Scientist: The target is a DeoR family transcriptional regulator from Oscillospiraceae: MENKSIEEIANSQKNFLSTKEVAAVLGISPLTFRRRVEEYAELFPIERVGRIYRIPKEPFIAYVRTGKAHK

The starting nanobody, numbered sequentially along its chain, is: EVQLLESGGGLVQPGGSLRLSCAASGRTSSLFAMGWFRQAPGKGREFVATIRVLTGTTYYGDSVKGRFTISRDNSKNTAYLQMNSLRAEDTAVYYCAASAGLFPRFTLPEDYDYWGQGTQVTVSS

Predicted starting complex, target first:
């Protein structure tokens, strides 16, 4: 259950994704994502709310599909 | 699981060319990138080149940029490394690598999940 297909996430009604969800789509662990968050933030928006990251879904999907940064 | 098989290594004179191939088999649909690293005696693994499977985007190590070209045949799940203008310092074992994770640049060995056994490239007069 760590890897989710991009299609499942794209078809969801969520506006934001958790680090666990993003990591699953990226094929990495949540820890790996957090360790490299500054690099990923250059490619898609990552919002910090308190101690938790949340990731706007649509720019993230666009990055995964195109390989280009989306803000 | 993915298996990687390299071929195309050998002995070549300075200024010469070689083309390496890396055929991926198994569950290749999970791959985000294929790439090449090299290791010379007494040194760590050095990033050479990588290509993103979905977009075809390429990245190169500074020491090979302009001389080496990575490409991929999607229908064969095979990556190629065209090495031109070879120099003695290019002598190394070249390893194909593949990643099931999507990373920003794919330049670190820990970004890669699968590794070939390596093929020797020797550049000597």
């Amino acid at each position: 259950m760590e890897n989710k297909s991009i299609e499942e996430i794209a078809n969801s009604q969520k506006n934001f994704l958790s680090t666990k969800e993003v990591a699953a789509v990226l094929g990495i662990s949540p820890l790996t994502f957090r360790r490299r968050v500054e690099e990923y933030a250059e490619l898609f928006p990552i919002e910090r709310v308190g101690r938790i990251y949340r990731i706007p879904k649509e720019p993230f999907i666009a990055y995964v599909r195109t390989g280009k940064a989306h803000k | 699981e993915v298996q990687l098989l390299e071929s195309g290594g050998g002995l070549v004179q300075p200024g010469g060319s070689l083309r390496l191939s890396c055929a991926a088999s198994g569950r290749t649909s999970s791959l985000f990138a294929m790439g090449w690293f090299r290791q010379a005696p007494g040194k760590g693994r050095e990033f050479v080149a990588t290509i993103r499977v979905l977009t075809g985007t390429t990245y190169y190590g500074d020491s090979v940029k302009g001389r080496f070209t990575i490409s991929r045949d999607n229908s064969k799940n095979t990556a190629y490394l065209q090495m031109n203008s070879l120099r003695a310092e290019d002598t190394a074992v070249y390893y194909c690598a593949a990643s099931a994770g999507l990373f920003p640049r794919f330049t670190l060995p820990e970004d890669y999940d699968y590794w070939g056994q390596g093929t020797q490239v020797t550049v000597s007069s």

Colleague: All the structures and binding effects here are predictions, so they may be mistaken.

Scientist: What does Gly101→Ala do in the binder's CDR3?

Colleague: Computed binding goes down sharply. Glycine only grazes the target's Leu26, Gly27 and Ile28, and with alanine no reliable pose emerges. The loop may need glycine's small size or backbone freedom here.

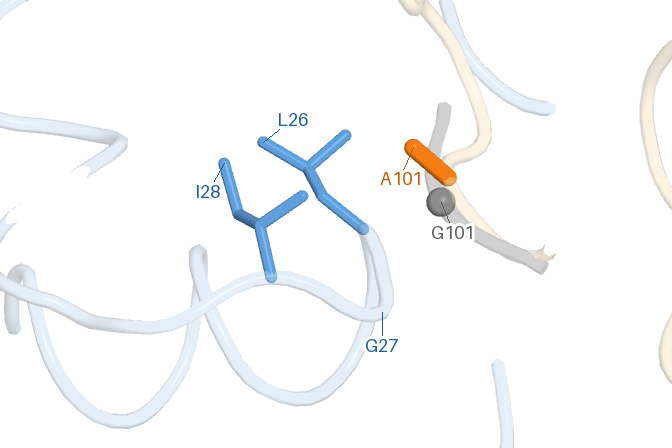
Gly101→Ala is laid onto the earlier design's pose near target Leu26, Gly27 and Ile28, with the old side chain gray, the new one orange and target residues blue. In every panel, a dashed line is a polar contact in that particular model; some don't hold up in repeat predictions, and the text doesn't count them.

Scientist: And Leu108→Ile, further along that loop?

Colleague: Predicted affinity is lower. Leucine makes only marginal contact with the target's Arg36, and the isoleucine variant can't be placed with confidence. So faint a contact hardly explains the loss, though branching closer to the backbone might disturb the loop.

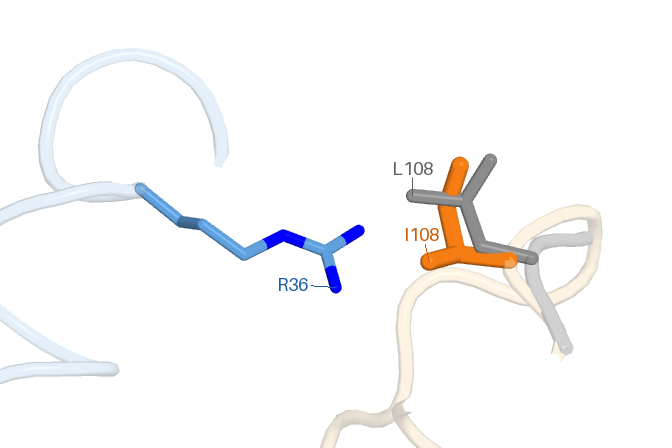
Leu108→Ile is overlaid on the earlier design's pose beside target Arg36.

Scientist: What about Phe103→Tyr, also in CDR3?

Colleague: That is predicted to be advantageous, and it becomes the parent sequence. Phenylalanine rests against the target's Ile28, Thr32 and Arg36, while tyrosine keeps only Ile28. The contacts don't account for the gain, although a ring with a hydroxyl may suit a partly polar site.

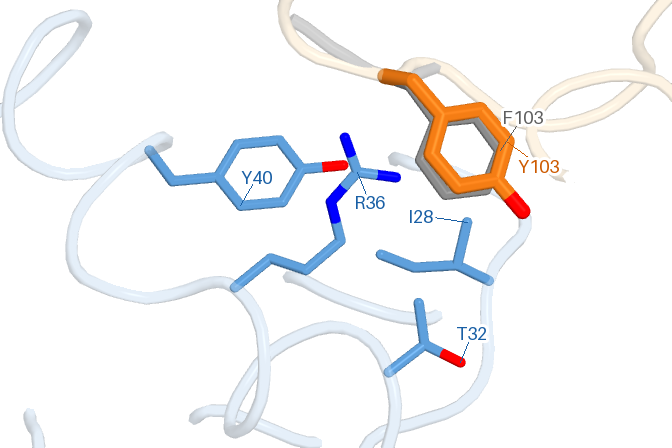
Phe103→Tyr is shown with target Ile28, Thr32, Arg36 and Tyr40.

Scientist: How does its neighbor respond to Leu102→Phe?

Colleague: The variant is predicted to bind much more weakly. Leucine nestles against the target's Leu26, Tyr63 and Val64, while its backbone hydrogen-bonds to Tyr40 and to the backbone of Leu26. Phenylalanine gives no dependable pose, perhaps because a rigid ring doesn't fit that space.

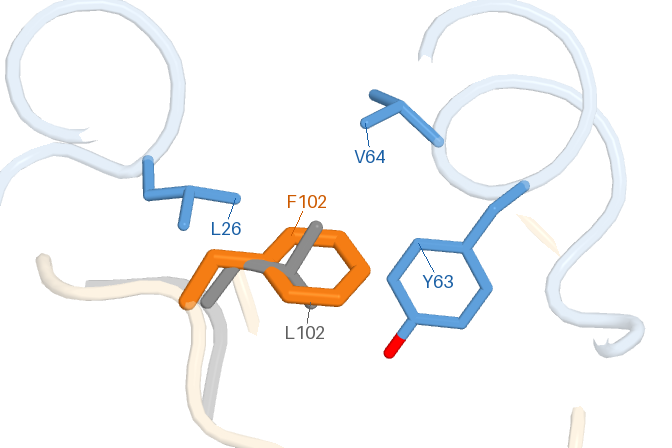
Leu102→Phe is shown among target Leu26, Tyr63 and Val64.

Scientist: And a smaller residue there, Leu102→Ala?

Colleague: It is computed to be strongly unfavorable, and the binding pose becomes uncertain. A methyl group probably can't fill the hydrophobic space that leucine occupies between the target's Leu26, Tyr63 and Val64.

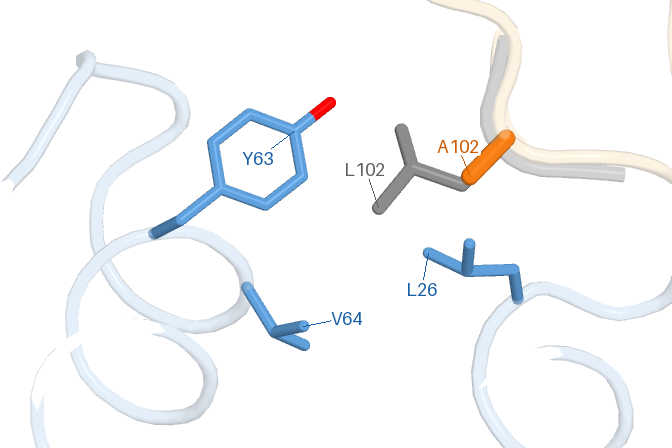
Leu102→Ala appears with target Leu26, Tyr63 and Val64.

Scientist: What happens with Pro104→Ile in CDR3?

Colleague: Predicted affinity is far lower. Proline lies against Glu39, Tyr40 and Leu43 of the target, and isoleucine yields no trustworthy pose. Proline's ring both offers a compact surface and restricts the backbone, and either property could matter.

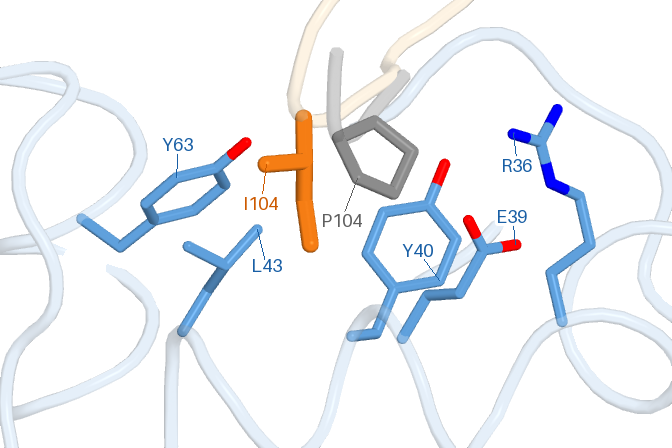
Pro104→Ile is laid onto the earlier design's pose near target Glu39, Tyr40 and Leu43.

Scientist: Over in CDR2, what does Thr55→Ile do?

Colleague: Computed binding goes up, so Ile55 joins Tyr103 in the parent sequence. Both threonine and isoleucine sit against the target's Thr66. Isoleucine keeps the branched shape but replaces the hydroxyl with hydrocarbon, which plausibly makes a better nonpolar contact.

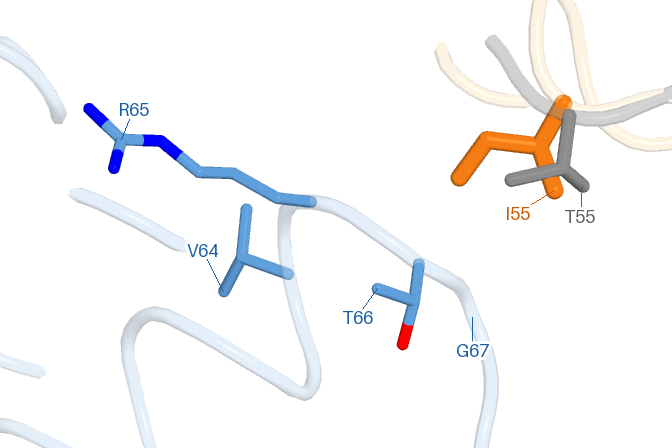
Thr55→Ile is shown beside target Val64, Arg65, Thr66 and Gly67.

Scientist: Back in CDR3, how does Leu102→Val fare?

Colleague: It is predicted to be very damaging. Valine keeps leucine's backbone hydrogen bonds and still touches the target's Leu26 and Tyr63, but no longer reaches Val64. The binder's Phe32 also loses target Leu26, and its Pro104 loses target Leu43. Those hydrogen bonds seem insufficient without a side chain that fills the site.

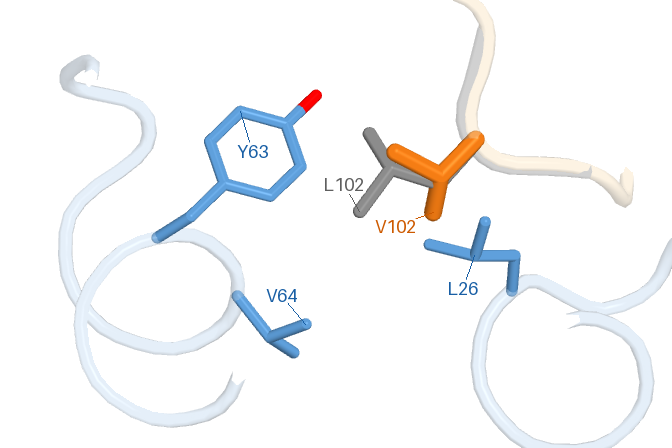
Leu102→Val is drawn with target Leu26, Tyr63 and Val64.

Scientist: What does Leu102→Phe give now that Ile55 is present?

Colleague: Once more, predicted affinity is much lower. Leucine's snug contacts give way to a complex with no settled pose. With smaller and larger replacements both faring poorly, the site appears to select for shape as well as hydrophobicity.

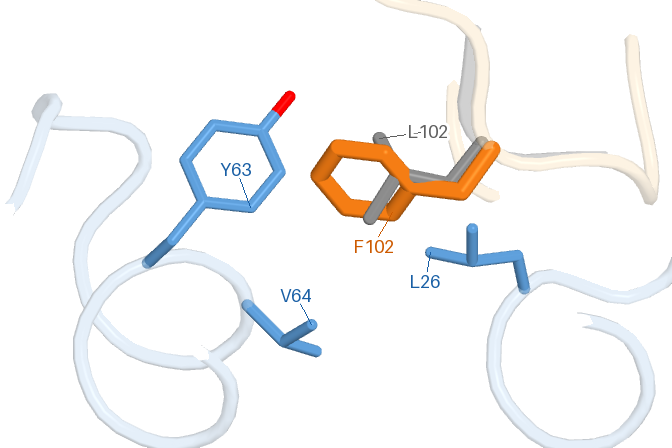
Leu102→Phe is seen against target Leu26, Tyr63 and Val64.

Scientist: And Gly101→Arg?

Colleague: Computed binding goes down steeply. Where glycine only brushes the target, arginine leans on its Ile28, and the binder's Tyr103 picks up target Arg36. These added contacts don't explain the drop. Taken with the alanine result, it suggests that a side chain here upsets the loop.

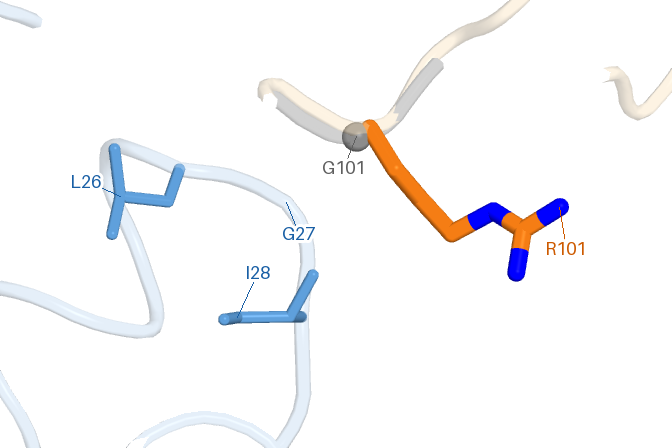
Gly101→Arg is shown near target Leu26, Gly27 and Ile28.

Scientist: What comes of Tyr103→Asn?

Colleague: That mutation is computed to be highly unfavorable. Asparagine forms a hydrogen bond to the target's Arg36 but gives up tyrosine's contact with Ile28, and the binder's Pro104 loses target Leu43. A small polar group apparently can't replace the broad face of an aromatic ring.

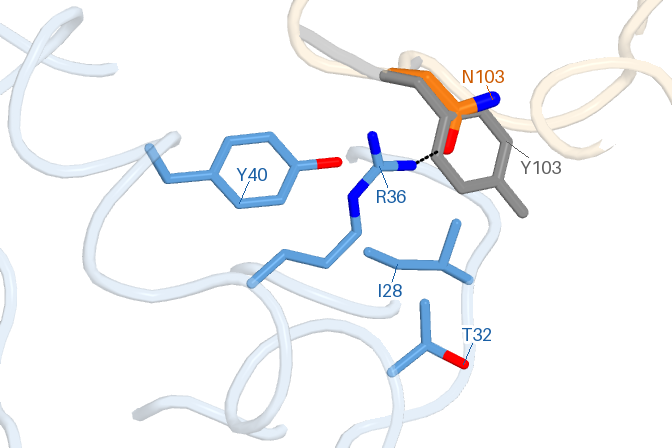
Tyr103→Asn appears with target Ile28, Thr32, Arg36 and Tyr40.

Scientist: How about Ala100→Arg, earlier in CDR3?

Colleague: This variant is predicted to bind more tightly, and Arg100 is carried into the parent sequence alongside Ile55 and Tyr103. Arginine, like alanine, only skims the target's Leu26 and Gly27, and the binder's Pro104 actually loses target Leu43. The contacts leave the improvement unexplained.

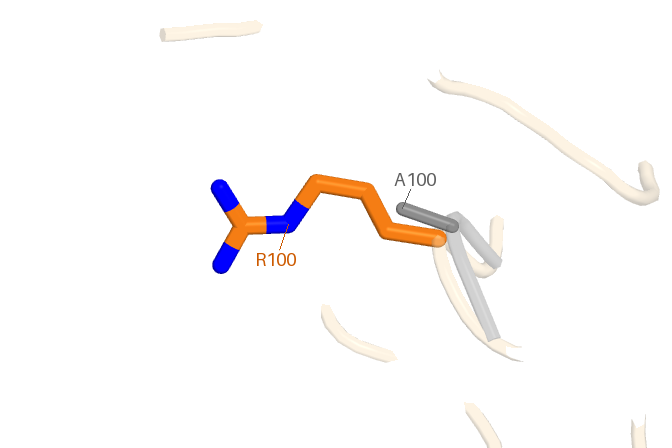
Ala100→Arg is shown with no target residue close enough to be drawn.

Scientist: What is the effect of Arg105→His in the same loop?

Colleague: It is predicted to be tolerated, with no clear gain, so Arg105 stays. Arginine forms a salt bridge with the target's Glu42, whereas the shorter, mostly neutral histidine just grazes Glu39 and Glu42. That salt bridge seems dispensable, perhaps because water competes for the charged groups.

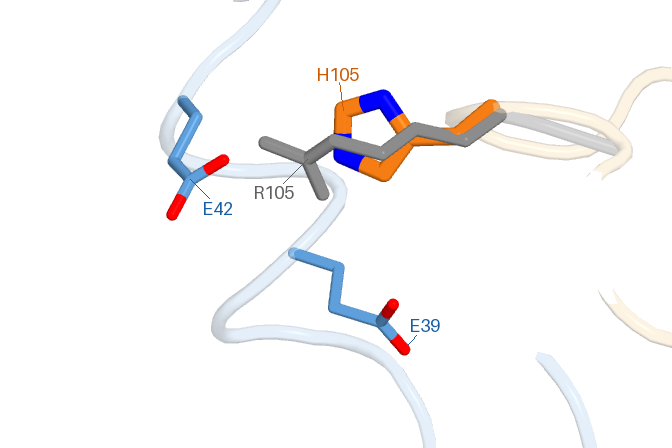
Arg105→His is shown beside target Glu39 and Glu42.

Scientist: And Asp113→Asn, near the end of CDR3?

Colleague: Predicted affinity is essentially unchanged, and the parent sequence keeps Asp113. Neither residue has a lasting contact with the target. The binder's Pro104 regains target Leu43 without evident benefit, so that contact appears to be a poor guide to the outcome.

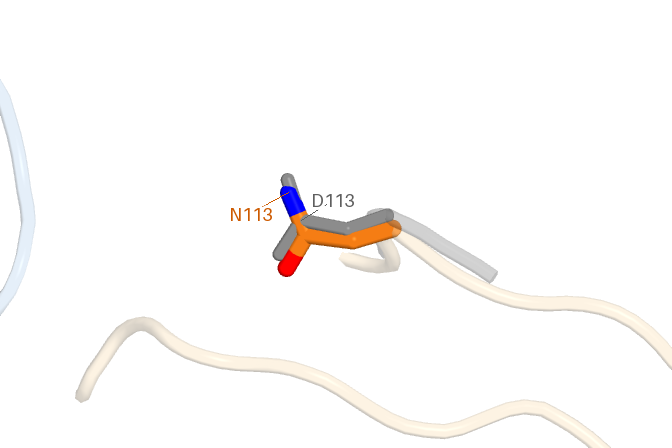
Asp113→Asn is shown without target residues, as none is near enough to draw.

Scientist: What does Pro104→Leu do?

Colleague: Computed binding goes down a long way. Proline in the parent sequence rests on the target's Glu39 and Tyr40, while leucine leaves the pose unresolved. As with isoleucine, a larger hydrophobic group doesn't seem to stand in for the ring.

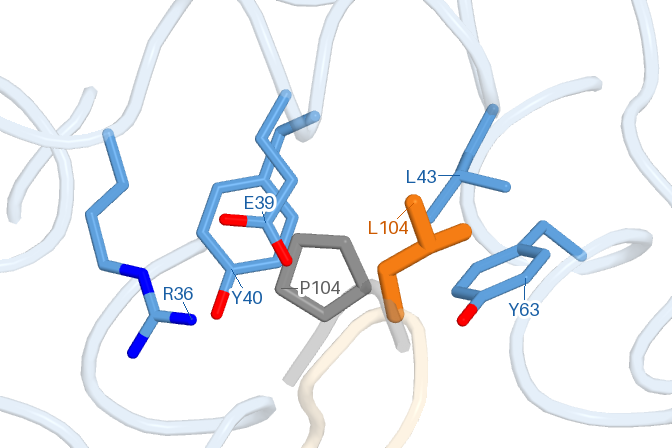
Pro104→Leu is drawn with target Arg36, Glu39, Tyr40, Leu43 and Tyr63.

Scientist: In CDR2, what about Ile55→Asn?

Colleague: The design is predicted to bind far more weakly. Asparagine retains isoleucine's contact with the target's Thr66 and adds a hydrogen bond to its backbone. The binder's Arg52 also gains target Gly67, and its Pro104 gains target Leu43. One possible reading is that these additions don't repay the loss of nonpolar surface and the cost of stripping water from an amide.

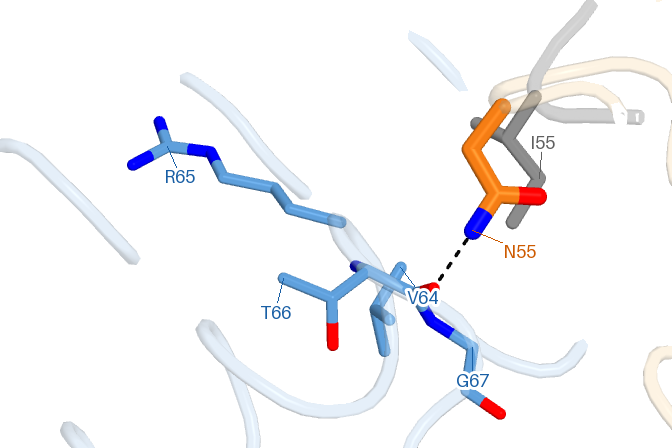
Ile55→Asn is shown with target Val64, Arg65, Thr66 and Gly67.

Scientist: How does Pro104→Ile behave with Ile55 and Arg100 in place?

Colleague: It is again predicted to be severely damaging. Proline's seat on the target's Glu39 and Tyr40 is replaced by no convincing pose, so the preference for proline holds in both backgrounds.

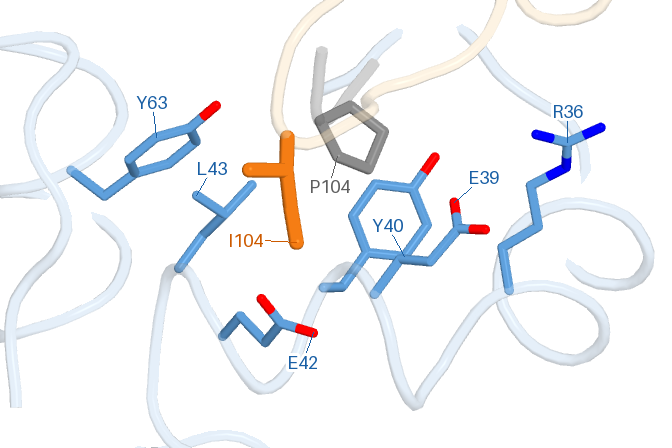
Pro104→Ile appears near target Glu39, Tyr40, Glu42 and Leu43.

Scientist: And Ile55→Glu?

Colleague: Predicted affinity is lower, though the drop is smaller than with asparagine. Glutamate still lies against the target's Thr66, and the binder's Arg52 gains target Gly67. Its longer hydrocarbon stem may preserve some of isoleucine's nonpolar contact, but its charge finds no salt bridge with the target.

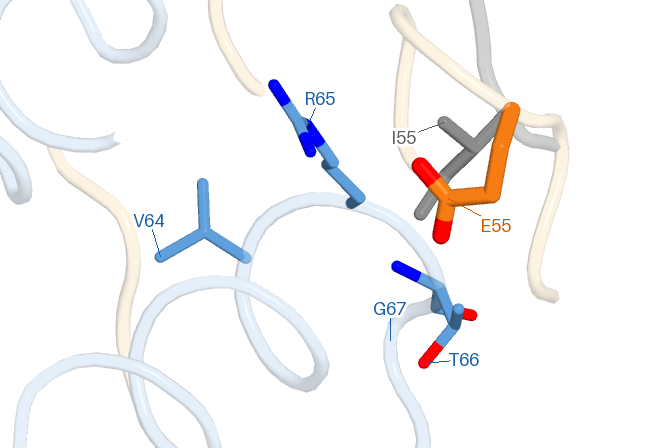
Ile55→Glu is drawn beside target Val64, Arg65, Thr66 and Gly67.

Scientist: What does Pro104→Lys give?

Colleague: It is computed to be very unfavorable. Proline touches the target's Glu39 and Tyr40, and although lysine could in principle pair with a glutamate, no credible pose results. Charged and hydrophobic replacements fare alike, which points toward proline's compact shape or its hold on the backbone.

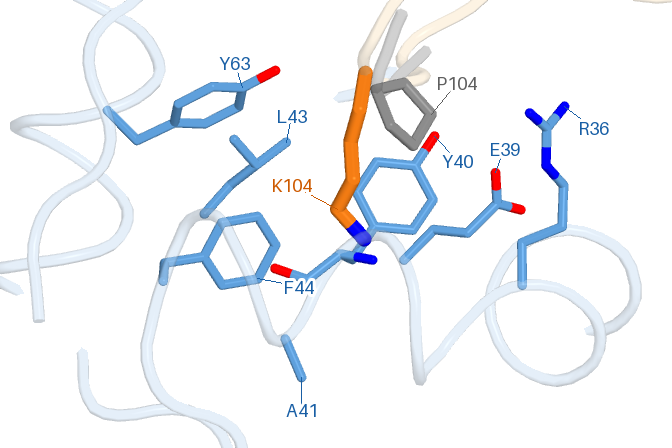
Pro104→Lys is overlaid on the earlier design's pose near target Glu39, Tyr40, Leu43 and Phe44.

Scientist: Which design comes out best overall?

Colleague: The one with Thr55→Ile/Ala100→Arg/Phe103→Tyr. It is predicted to bind much more tightly than the starting nanobody, and its interface is modelled with confidence. Its sequence is: EVQLLESGGGLVQPGGSLRLSCAASGRTSSLFAMGWFRQAPGKGREFVATIRVLIGTTYYGDSVKGRFTISRDNSKNTAYLQMNSLRAEDTAVYYCAASRGLYPRFTLPEDYDYWGQGTQVTVSS

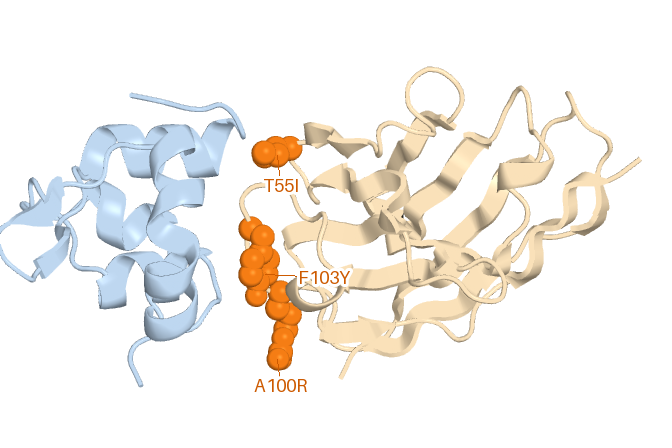
The whole final complex has the target in pale blue and the binder in pale orange, with side chains that differ from the start as orange spheres.

Scientist: So what does this target want from a binder?

Colleague: The predictions favor a closely fitted stretch of CDR3. The binder's Leu102 is central, filling the hydrophobic site at the target's Leu26, Tyr63 and Val64 while its backbone bonds to Leu26 and Tyr40. Around it, they favor glycine at 101, an aromatic ring at 103 against target Ile28, preferably tyrosine, and proline at 104 against target Glu39 and Tyr40. In CDR2, position 55 does best with nonpolar isoleucine against target Thr66. Arg100 and Leu108 are also preferred, for reasons the contacts don't reveal.

In the final model, the binder's Phe32 rests on target Leu26, its Arg52 hydrogen-bonds to the backbone of target Val64, and its Asp111 forms a salt bridge with target Arg36, though no round tests those positions. Position 105 accepts histidine despite losing its salt bridge, and 113 accepts asparagine.

The predictions argue against adding a side chain at 101, resizing Leu102, replacing Pro104, or trading the packing of Ile55 or Tyr103 for a small polar group, even one that gains a hydrogen bond.